A binder for this site on a Planctomycetota 8-oxo-dGTP diphosphatase has to deal with mixed chemistry: exposed strand backbone that can take hydrogen bonds, acidic and basic side chains close together, and some hydrophobic surface among them. Covering any of the polar groups costs them their water, so they need suitable partners in return.

Target sequence: MTVHGAIAVVRRGGKILIAKRPAGKHLAGYWEFPGGAVEPGETAEEAVKRELREETGLEIEITGRADPIDWDYGHKQVHLDVFICEAPGTDEPRALGGEEVRWVSPAGLKEHEFPPANAALVRSLSAE

Starting nanobody: QVQLVESGGGLVQAGGSLRLSCAASGRTFSRYTMGWFRQAPGKEREFVAAINRSGSSSYYADSVKGRFTISRDNAKNTVYLQMNSLKPEDTAVYYCAASSSPYIEIYPRYYDYWGQGTQVTVSS

A model of the two together, with the target as the first chain:
Amino acid sequence: MTVHGAIAVVRRGGKILIAKRPAGKHLAGYWEFPGGAVEPGETAEEAVKRELREETGLEIEITGRADPIDWDYGHKQVHLDVFICEAPGTDEPRALGGEEVRWVSPAGLKEHEFPPANAALVRSLSAE
Amino acid sequence: QVQLVESGGGLVQAGGSLRLSCAASGRTFSRYTMGWFRQAPGKEREFVAAINRSGSSSYYADSVKGRFTISRDNAKNTVYLQMNSLKPEDTAVYYCAASSSPYIEIYPRYYDYWGQGTQVTVSS
Repeated sequence: MTVHGAIAVVRRGGKILIAKRPAGKHLAGYWEFPGGAVEPGETAEEAVKRELREETGLEIEITGRADPIDWDYGHKQVHLDVFICEAPGTDEPRALGGEEVRWVSPAGLKEHEFPPANAALVRSLSAE
Repeated sequence: QVQLVESGGGLVQAGGSLRLSCAASGRTFSRYTMGWFRQAPGKEREFVAAINRSGSSSYYADSVKGRFTISRDNAKNTVYLQMNSLKPEDTAVYYCAASSSPYIEIYPRYYDYWGQGTQVTVSS
């Protein structure tokens, strides 16, 4: 079973938006990039914009792409499209879908635990 | 820093093909994401295509998908744009650009180095 998802690397003022996974879920306490599953009838671009609105209240502009993440969890495979984005306004994100959202510098990413599937992306972003 | 020089532009009839080249010199070419942009008279410079550092991944503007192919040869420090099925709307100055960003960028503001451009004219 392959799950199709979309996540965003949202940039503002030299920082990157990250979210803390909810308690009680797989990999609780880990950080992740906002996003979610692509629903039937929508594109990955539409999904990531919808998820950002639902989870944080932010409107985003897609400005680029990183390599997708393909990961085998054993019982399922995941394909994540990864969008590079800006959040052009000044409104603060809200933690509408989870425990916490946070703006971190690229260097600060190393101080947060991410699931193994995100390791290559985190290395790329923090190497700036 | 890197210097970029485009070549391969010219006059071609609609439906024809051209291959643009962009030769890079200076610092290590393989550390740059590369892009092609174009600018028609009186318009802003627009995204055409981009390719990541290794050449494993590329992205295209909707207006050129299926007709244009970006590629790179890191051993020759060169990026290419193969343009097939050309239309009069493709008439523009084409610019090669390099970005230190580790991922594909679609806006000119994320590209640090630019070539001088090469004219492509597609006659009907």

Numbering is sequential along each chain, not by an antibody scheme. All structures and outcomes here were computed, and none was tested experimentally.

At the start, the nanobody's CDR3 lay along a target strand, with I104 and I106 forming backbone hydrogen bonds to the target's R65 and T63. From CDR2, N52 and Y59 reached the target's D67 and R65. Below, substituted positions are always the binder's, and each design was built on, and compared with, the best design so far.

## Design 1: Y59→E + R109→K

Y59 in CDR2 rested against the target's R65, while R109 in CDR3 only grazed the target's E61 and T63. The predicted effect was strongly negative, and no reliable binding pose emerged. Glutamate might in principle pair with R65, but it lacks the flat face that tyrosine offers an arginine. That loss is a plausible cause, though the lysine may have contributed.

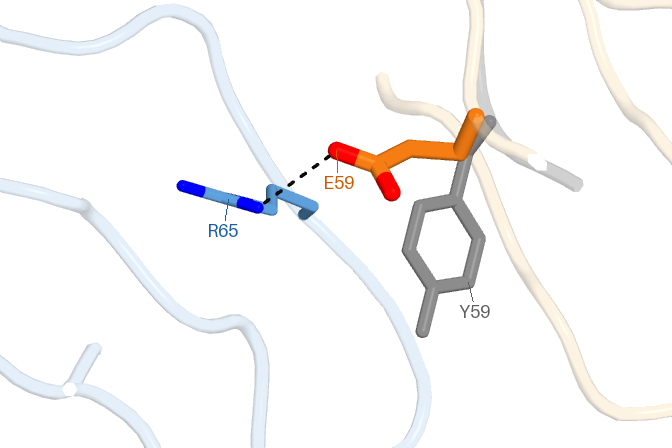
Y59→E beside target R65, with the old side chain gray, the new one orange and target residues blue, as in all the close-ups. Each close-up shows one of several predicted models, with close polar atoms joined by dashes; the text counts only contacts that most of the models share.

## Design 2: N52→K + Y110→W

N52 in CDR2 hydrogen-bonded to the target's D67, and Y110 in CDR3 lay against the target's T63 while hydrogen-bonding to E86. Together the substitutions were predicted to weaken binding greatly, leaving no dependable pose. Lysine may be too long to replace asparagine here, and tryptophan is bulkier than tyrosine and lacks its hydroxyl. Either could have been responsible.

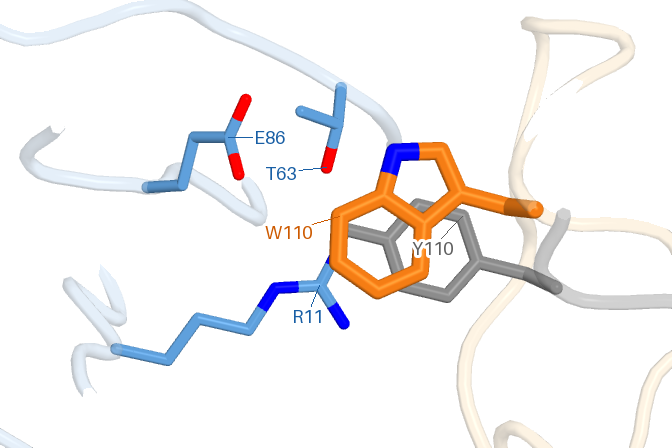
Y110→W with target R11, T63 and E86.

## Design 3: Y103→L + Y107→P

Both tyrosines belonged to CDR3: Y103 covered the target's A66, I84 and L125, and Y107 leaned on its T63. The predicted effect was heavily negative, and the complex could not be modelled with confidence. Leucine offers less surface than an aromatic ring, while proline restricts the backbone right beside the strand-pairing I106, so both were plausible liabilities.

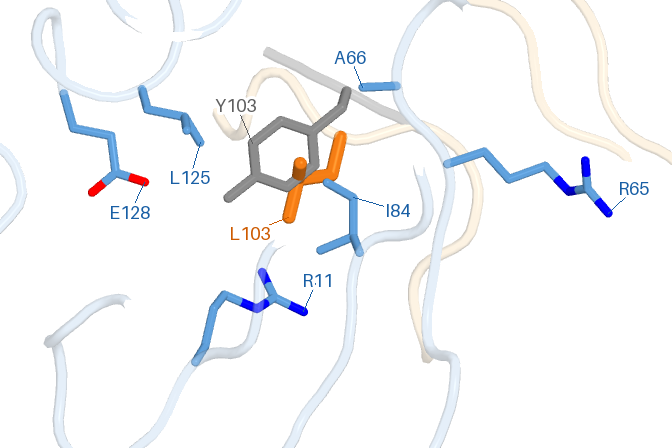
Y103→L, laid onto the earlier design's pose, with target R11, R65, A66, I84, L125 and E128.

## Design 4: I104→L

I104 in CDR3 held the target's R65 through a hydrogen bond between their backbones. Changing it to its isomer was predicted to strengthen binding, and this became the best design so far.

L104 kept the backbone bond. Elsewhere, the binder's Y59 gained a hydrogen bond to the target's E45, while Y103 lost touch with the target's L125 and E105 lost its salt bridge to the target's R11. These mixed changes do not clearly explain the gain. Moving the side-chain branch away from the backbone may have let the loop settle differently.

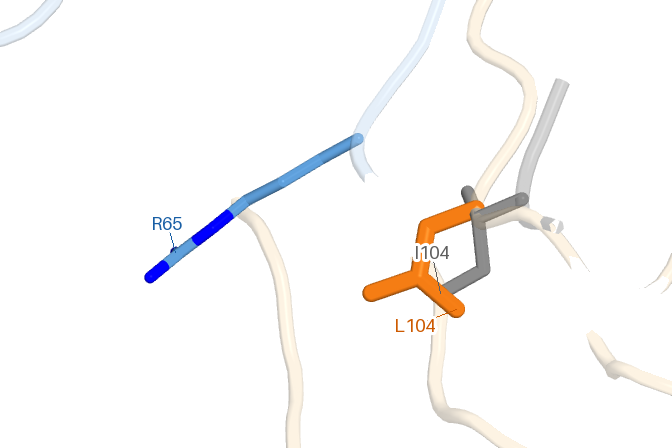
I104→L next to target R65.

## Design 5: N52→G + S58→I

In CDR2, N52 supplied its hydrogen bond to the target's D67, and S58 only brushed the target's R65. Predicted binding fell sharply, with no convincing pose. Glycine removes the bonding side chain and loosens the backbone, and isoleucine puts hydrophobic bulk near a charged residue, but their effects could not be separated.

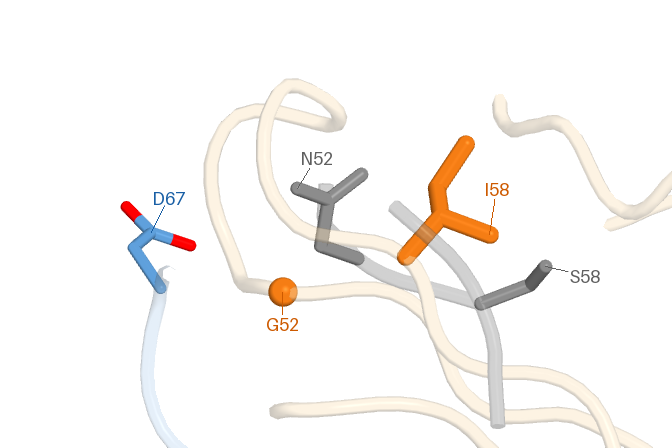
N52→G + S58→I, shown with target D67.

## Design 6: Y59→G + L104→F

By now Y59 contacted the target's E45, R65 and F83, including the hydrogen bond to E45, and L104 paired with the R65 backbone. This combination had a large negative predicted effect and gave no trustworthy pose. Deleting the tyrosine side chain probably removed much of CDR2's grip, and phenylalanine may also have crowded position 104.

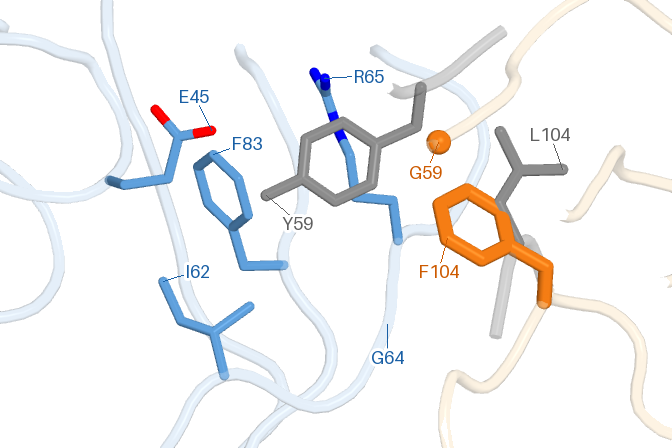
Y59→G + L104→F among target E45, I62, G64, R65 and F83.

## Design 7: P102→L + I106→M

In CDR3, P102 made only glancing contact with the target's S124, whereas I106 lay against the target's T63 and bonded to its backbone. The pair was predicted to weaken binding.

L102 now pressed against S124, and M106 kept the T63 contacts while extending to G64. The target's D67 exchanged its hydrogen bond with the binder's N52 for one with S57, and the Y103 contact with L125 and E105 salt bridge with R11 returned. The added contacts do not account for a decline. Perhaps replacing two constrained residues with flexible ones made the loop costlier to order.

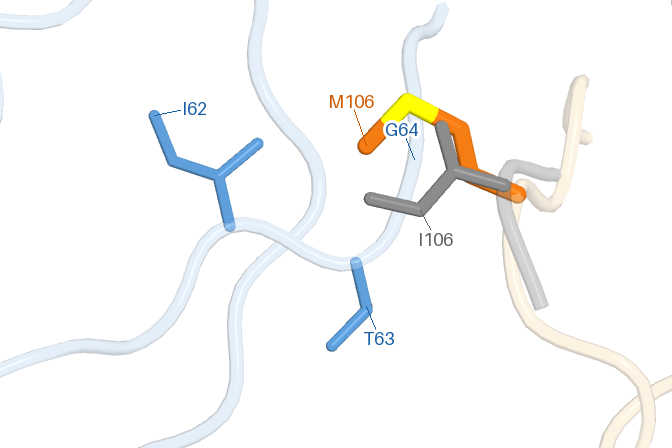
I106→M alongside target I62, T63 and G64.

## Design 8: E105→K

E105 in CDR3 only skimmed the target's T63 and G64. Reversing its charge was predicted to weaken binding severely, and no reliable pose was found. Since glutamate here had paired with the target's R11 in other designs, lysine probably brought a positive charge too near that arginine. A residue with little direct contact can still sit in a demanding environment.

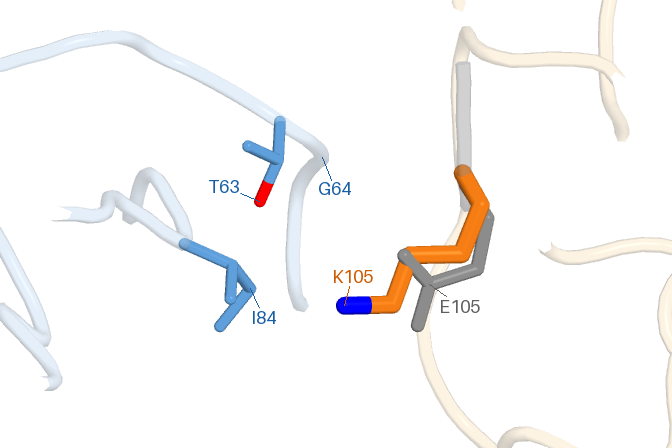
E105→K near target T63, G64 and I84.

## Design 9: E105→Y + Y107→R

E105 again had just its light contact with the target's T63 and G64, while Y107 lay against the target's E61 and T63 and hydrogen-bonded to E61. The predicted effect was strongly positive, and both substitutions were carried forward with L104 in the new best design so far.

Y105 settled against the target's I84, and R107 formed salt bridges with E61 and E86 while still touching T63. The binder's S57 gained a hydrogen bond to the target's R65, and Y103 regained L125. An aromatic ring suits the hydrophobic I84 and arginine suits the glutamates, but this design alone could not apportion the credit.

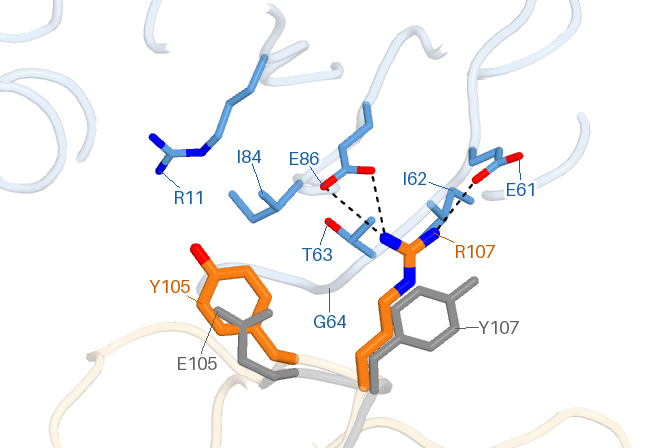
E105→Y + Y107→R with target R11, E61, T63, I84 and E86.

## Design 10: S57→F + Y103→K

S57 in CDR2 hydrogen-bonded to the target's R65. Y103 covered the target's A66, I84 and L125 and hydrogen-bonded to S124 and the L125 backbone. The substitutions were predicted to weaken binding substantially.

F57 lay against R65 and P68 without the hydrogen bond, and the binder's S58 lost its backbone bond to R65. K103 kept A66, I84 and S124 and formed a salt bridge with the target's E128, but let go of L125. The new contacts apparently could not repay what the two positions gave up.

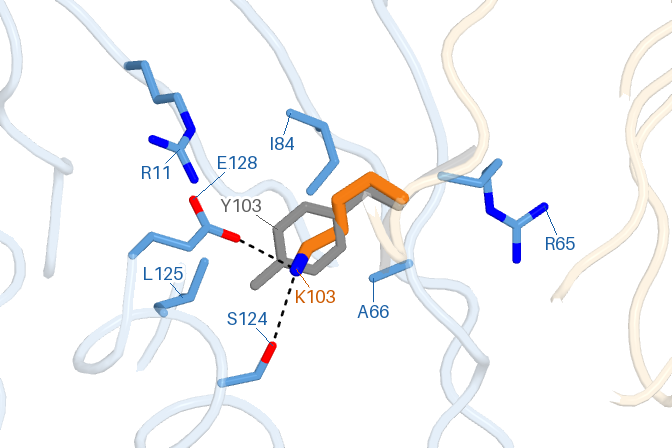
Y103→K with target A66, I84, S124, L125 and E128.

## Design 11: L104→W

L104's contribution to the interface was its backbone bond with the target's R65. With tryptophan there, the predicted effect was strongly negative.

W104 retained that bond and spread over the target's R65, A66 and D67. However, the binder's S57 and S58 lost their hydrogen bonds to R65, and Y59 left the target's F83. The large ring probably made its own contacts by displacing CDR2.

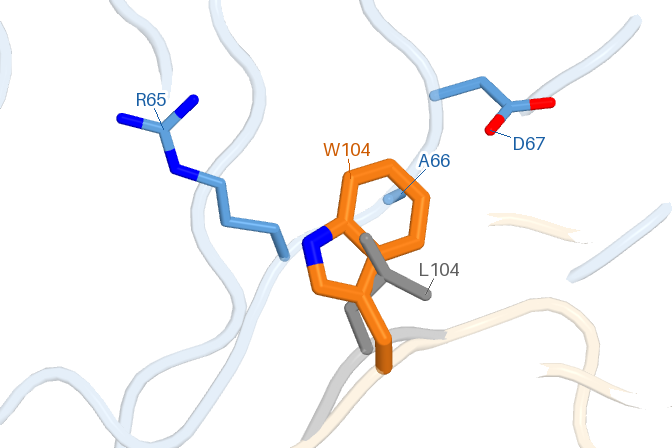
L104→W against target R65, A66 and D67.

## Design 12: P102→G

P102 still only grazed the target's S124. Replacing it with glycine was predicted to weaken binding. G102 made no consistent contact, although the neighbouring Y103 picked up the target's E128. With so little contact lost, the likelier explanation is that proline helped hold CDR3 in shape, which would also fit design 7.

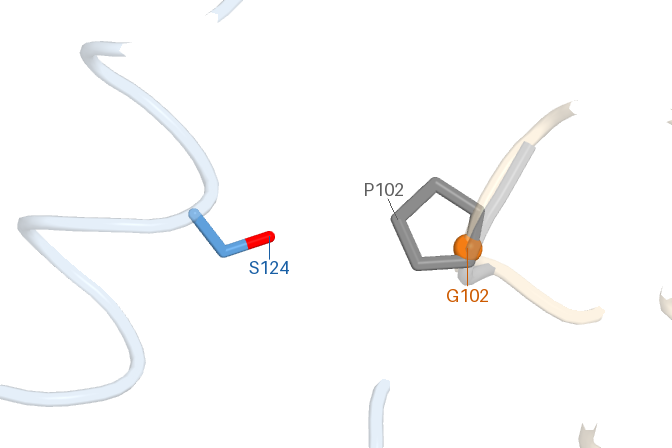
P102→G near target S124.

## Design 13: L104→E + Y105→D

L104 paired with the target's R65 backbone, and Y105 rested on the target's I84. Introducing two acids had a large negative predicted effect.

E104 preserved the backbone bond but sat close to the like-charged D67 of the target, and D105 left I84, merely brushing T63 and G64. The binder's Y59 lost its hydrogen bond to E45, R107 its salt bridge to E61, and R109 its salt bridge to E86. Repulsion and lost hydrophobic contact probably outweighed the new contacts of Y59 with the target's G64 and R107 with T63.

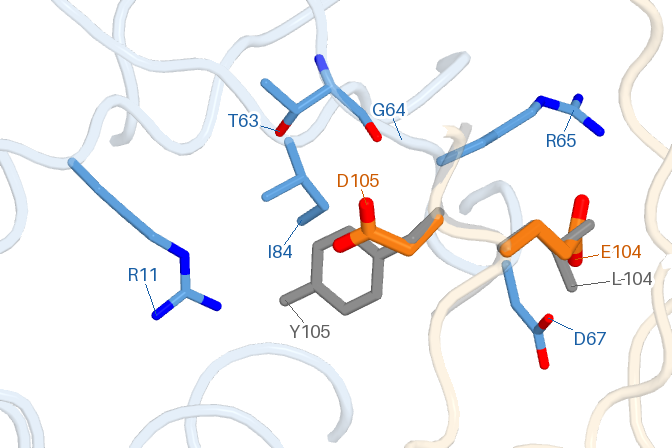
L104→E + Y105→D with target R11, T63, G64, R65, D67 and I84.

## Design 14: S58→T + Y105→L

S58 used its backbone to hydrogen-bond to the target's R65, and Y105 covered I84. Here the predicted effect was negative.

T58 kept the bond and Y59 gained contact with the target's G64, but L105 missed I84 and only skimmed T63 and G64. This suggests that position 105 needs reach as well as hydrophobicity, although a cost from threonine was not excluded.

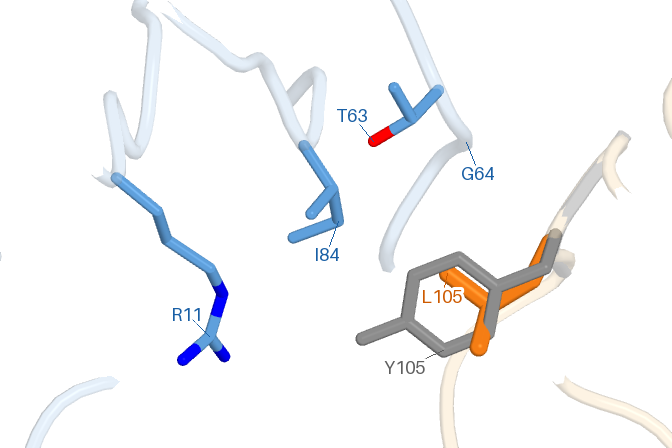
Y105→L with target R11, T63, G64 and I84.

## Design 15: Y103→R

Y103 combined hydrophobic contact with the target's A66, I84 and L125 and hydrogen bonds to S124 and the L125 backbone. This single substitution was predicted to weaken binding greatly.

Like the earlier lysine, R103 kept A66, I84 and S124, paired with the target's E128 and lost L125. It also came close to the target's positive R11. Tyrosine probably fits because its ring covers the hydrophobic patch while its hydroxyl serves the polar rim, all without a charge.

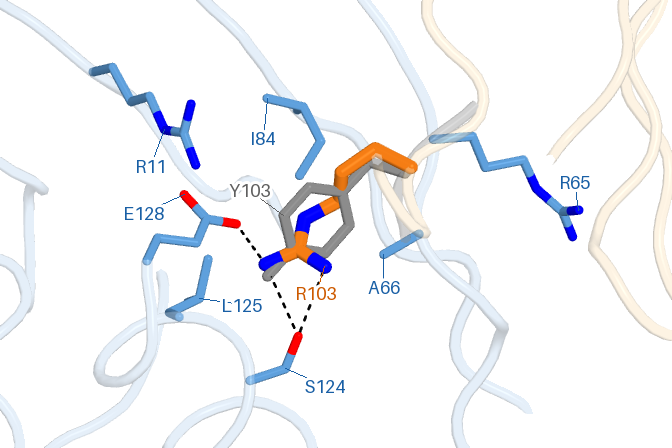
Y103→R among target R11, A66, I84, S124, L125 and E128.

## Design 16: Y105→N + R107→H

Y105 lay on the target's I84, and R107 bridged the target's E61 and E86 while touching T63. Changing both was predicted to weaken binding.

N105 had only faint contact with T63 and G64, H107 kept T63 without the salt bridges, and the binder's Y103 slipped off the target's L125. Lost hydrophobic cover, lost charge pairing or both could have been the cause.

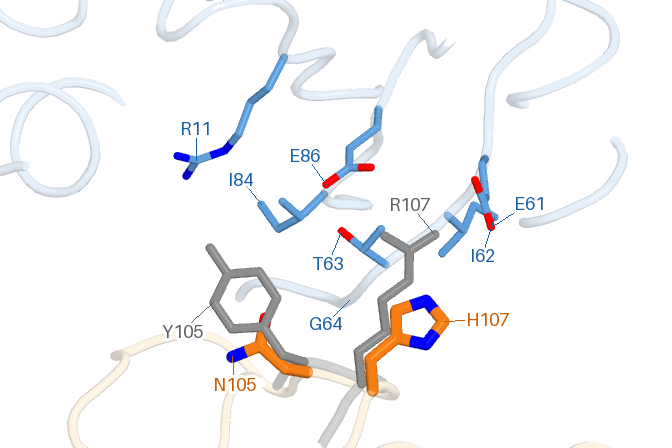
Y105→N + R107→H with target E61, T63, G64, I84 and E86.

## Design 17: R107→H

This time only R107, with its salt bridges to the target's E61 and E86 and its contact with T63, was replaced. The predicted effect was about neutral, and arginine was retained.

H107 only grazed T63, while Y105 gained contact with it. The salt bridges therefore seemed dispensable, perhaps because water competes well for exposed charges. The comparison points to Y105→N as the cost in design 16 and suggests, without proving it, that Y105 supplied much of the gain in design 9.

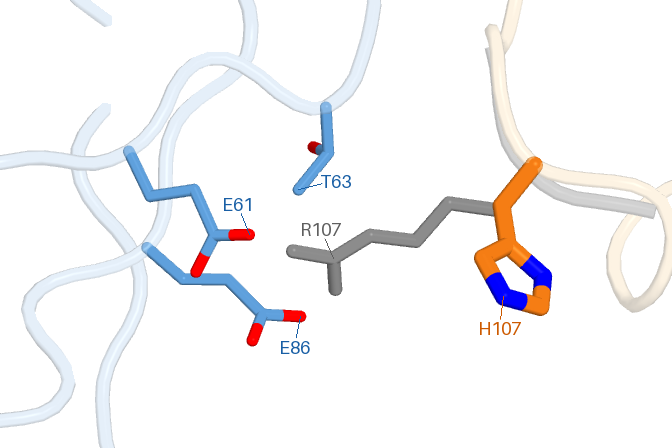
R107→H beside target E61, T63 and E86.

## Design 18: Y103→N + R107→T

Y103 spanned the target's A66, I84, S124 and L125, and R107 engaged its E61, T63 and E86. With smaller polar residues at both positions, the predicted effect was strongly negative.

N103 kept I84 and hydrogen-bonded to the target's E128 but lost A66, S124 and L125, and T107 scarcely reached T63. Given the tolerance for histidine at 107, losing Y103 was the likelier cause, though threonine was never tried alone.

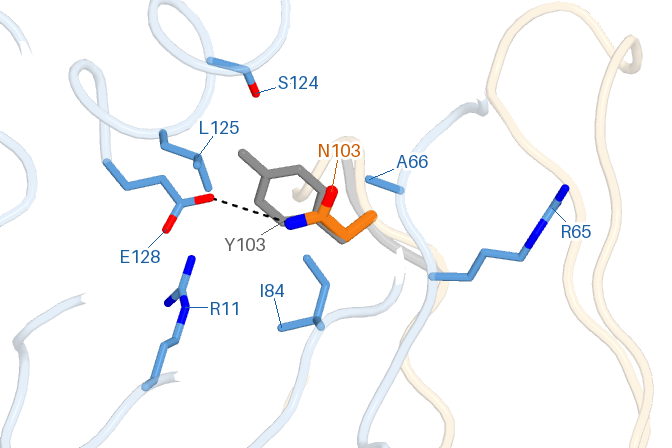
Y103→N with target A66, I84, S124, L125 and E128.

## What this target wants

The best design overall was design 9, carrying I104→L + E105→Y + Y107→R. It had a confidently modelled interface and was predicted to bind far better than the starting nanobody.

Final sequence: QVQLVESGGGLVQAGGSLRLSCAASGRTFSRYTMGWFRQAPGKEREFVAAINRSGSSSYYADSVKGRFTISRDNAKNTVYLQMNSLKPEDTAVYYCAASSSPYLYIRPRYYDYWGQGTQVTVSS

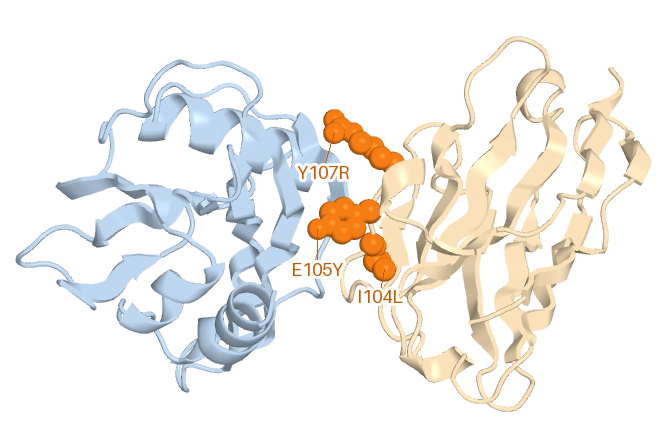
The whole final complex, with the target pale blue, the binder pale orange and the side chains that differ from the start as orange spheres.

The predictions favored a CDR3 that pairs with the target's R65 and T63 through the backbone of positions 104 and 106, with tyrosines at 103 and 105 covering the hydrophobic patch around I84. Y103 also bonded to the target's S124 and L125, and every design that replaced it fared much worse. Position 104 did best with leucine, and 102 with proline, probably for loop shape. Position 107 accepted arginine or histidine beside the target's E61 and E86.

In CDR2, the predictions favored keeping Y59 against the target's E45, R65 and F83, and small polar residues at 52, 57 and 58 for hydrogen bonds to D67 and R65, although these positions were only changed in pairs. They argued against positive charge at 103 or 105 near the target's R11, bulk at 104 or an acid there beside D67, and shorter side chains at 105 that fall short of I84.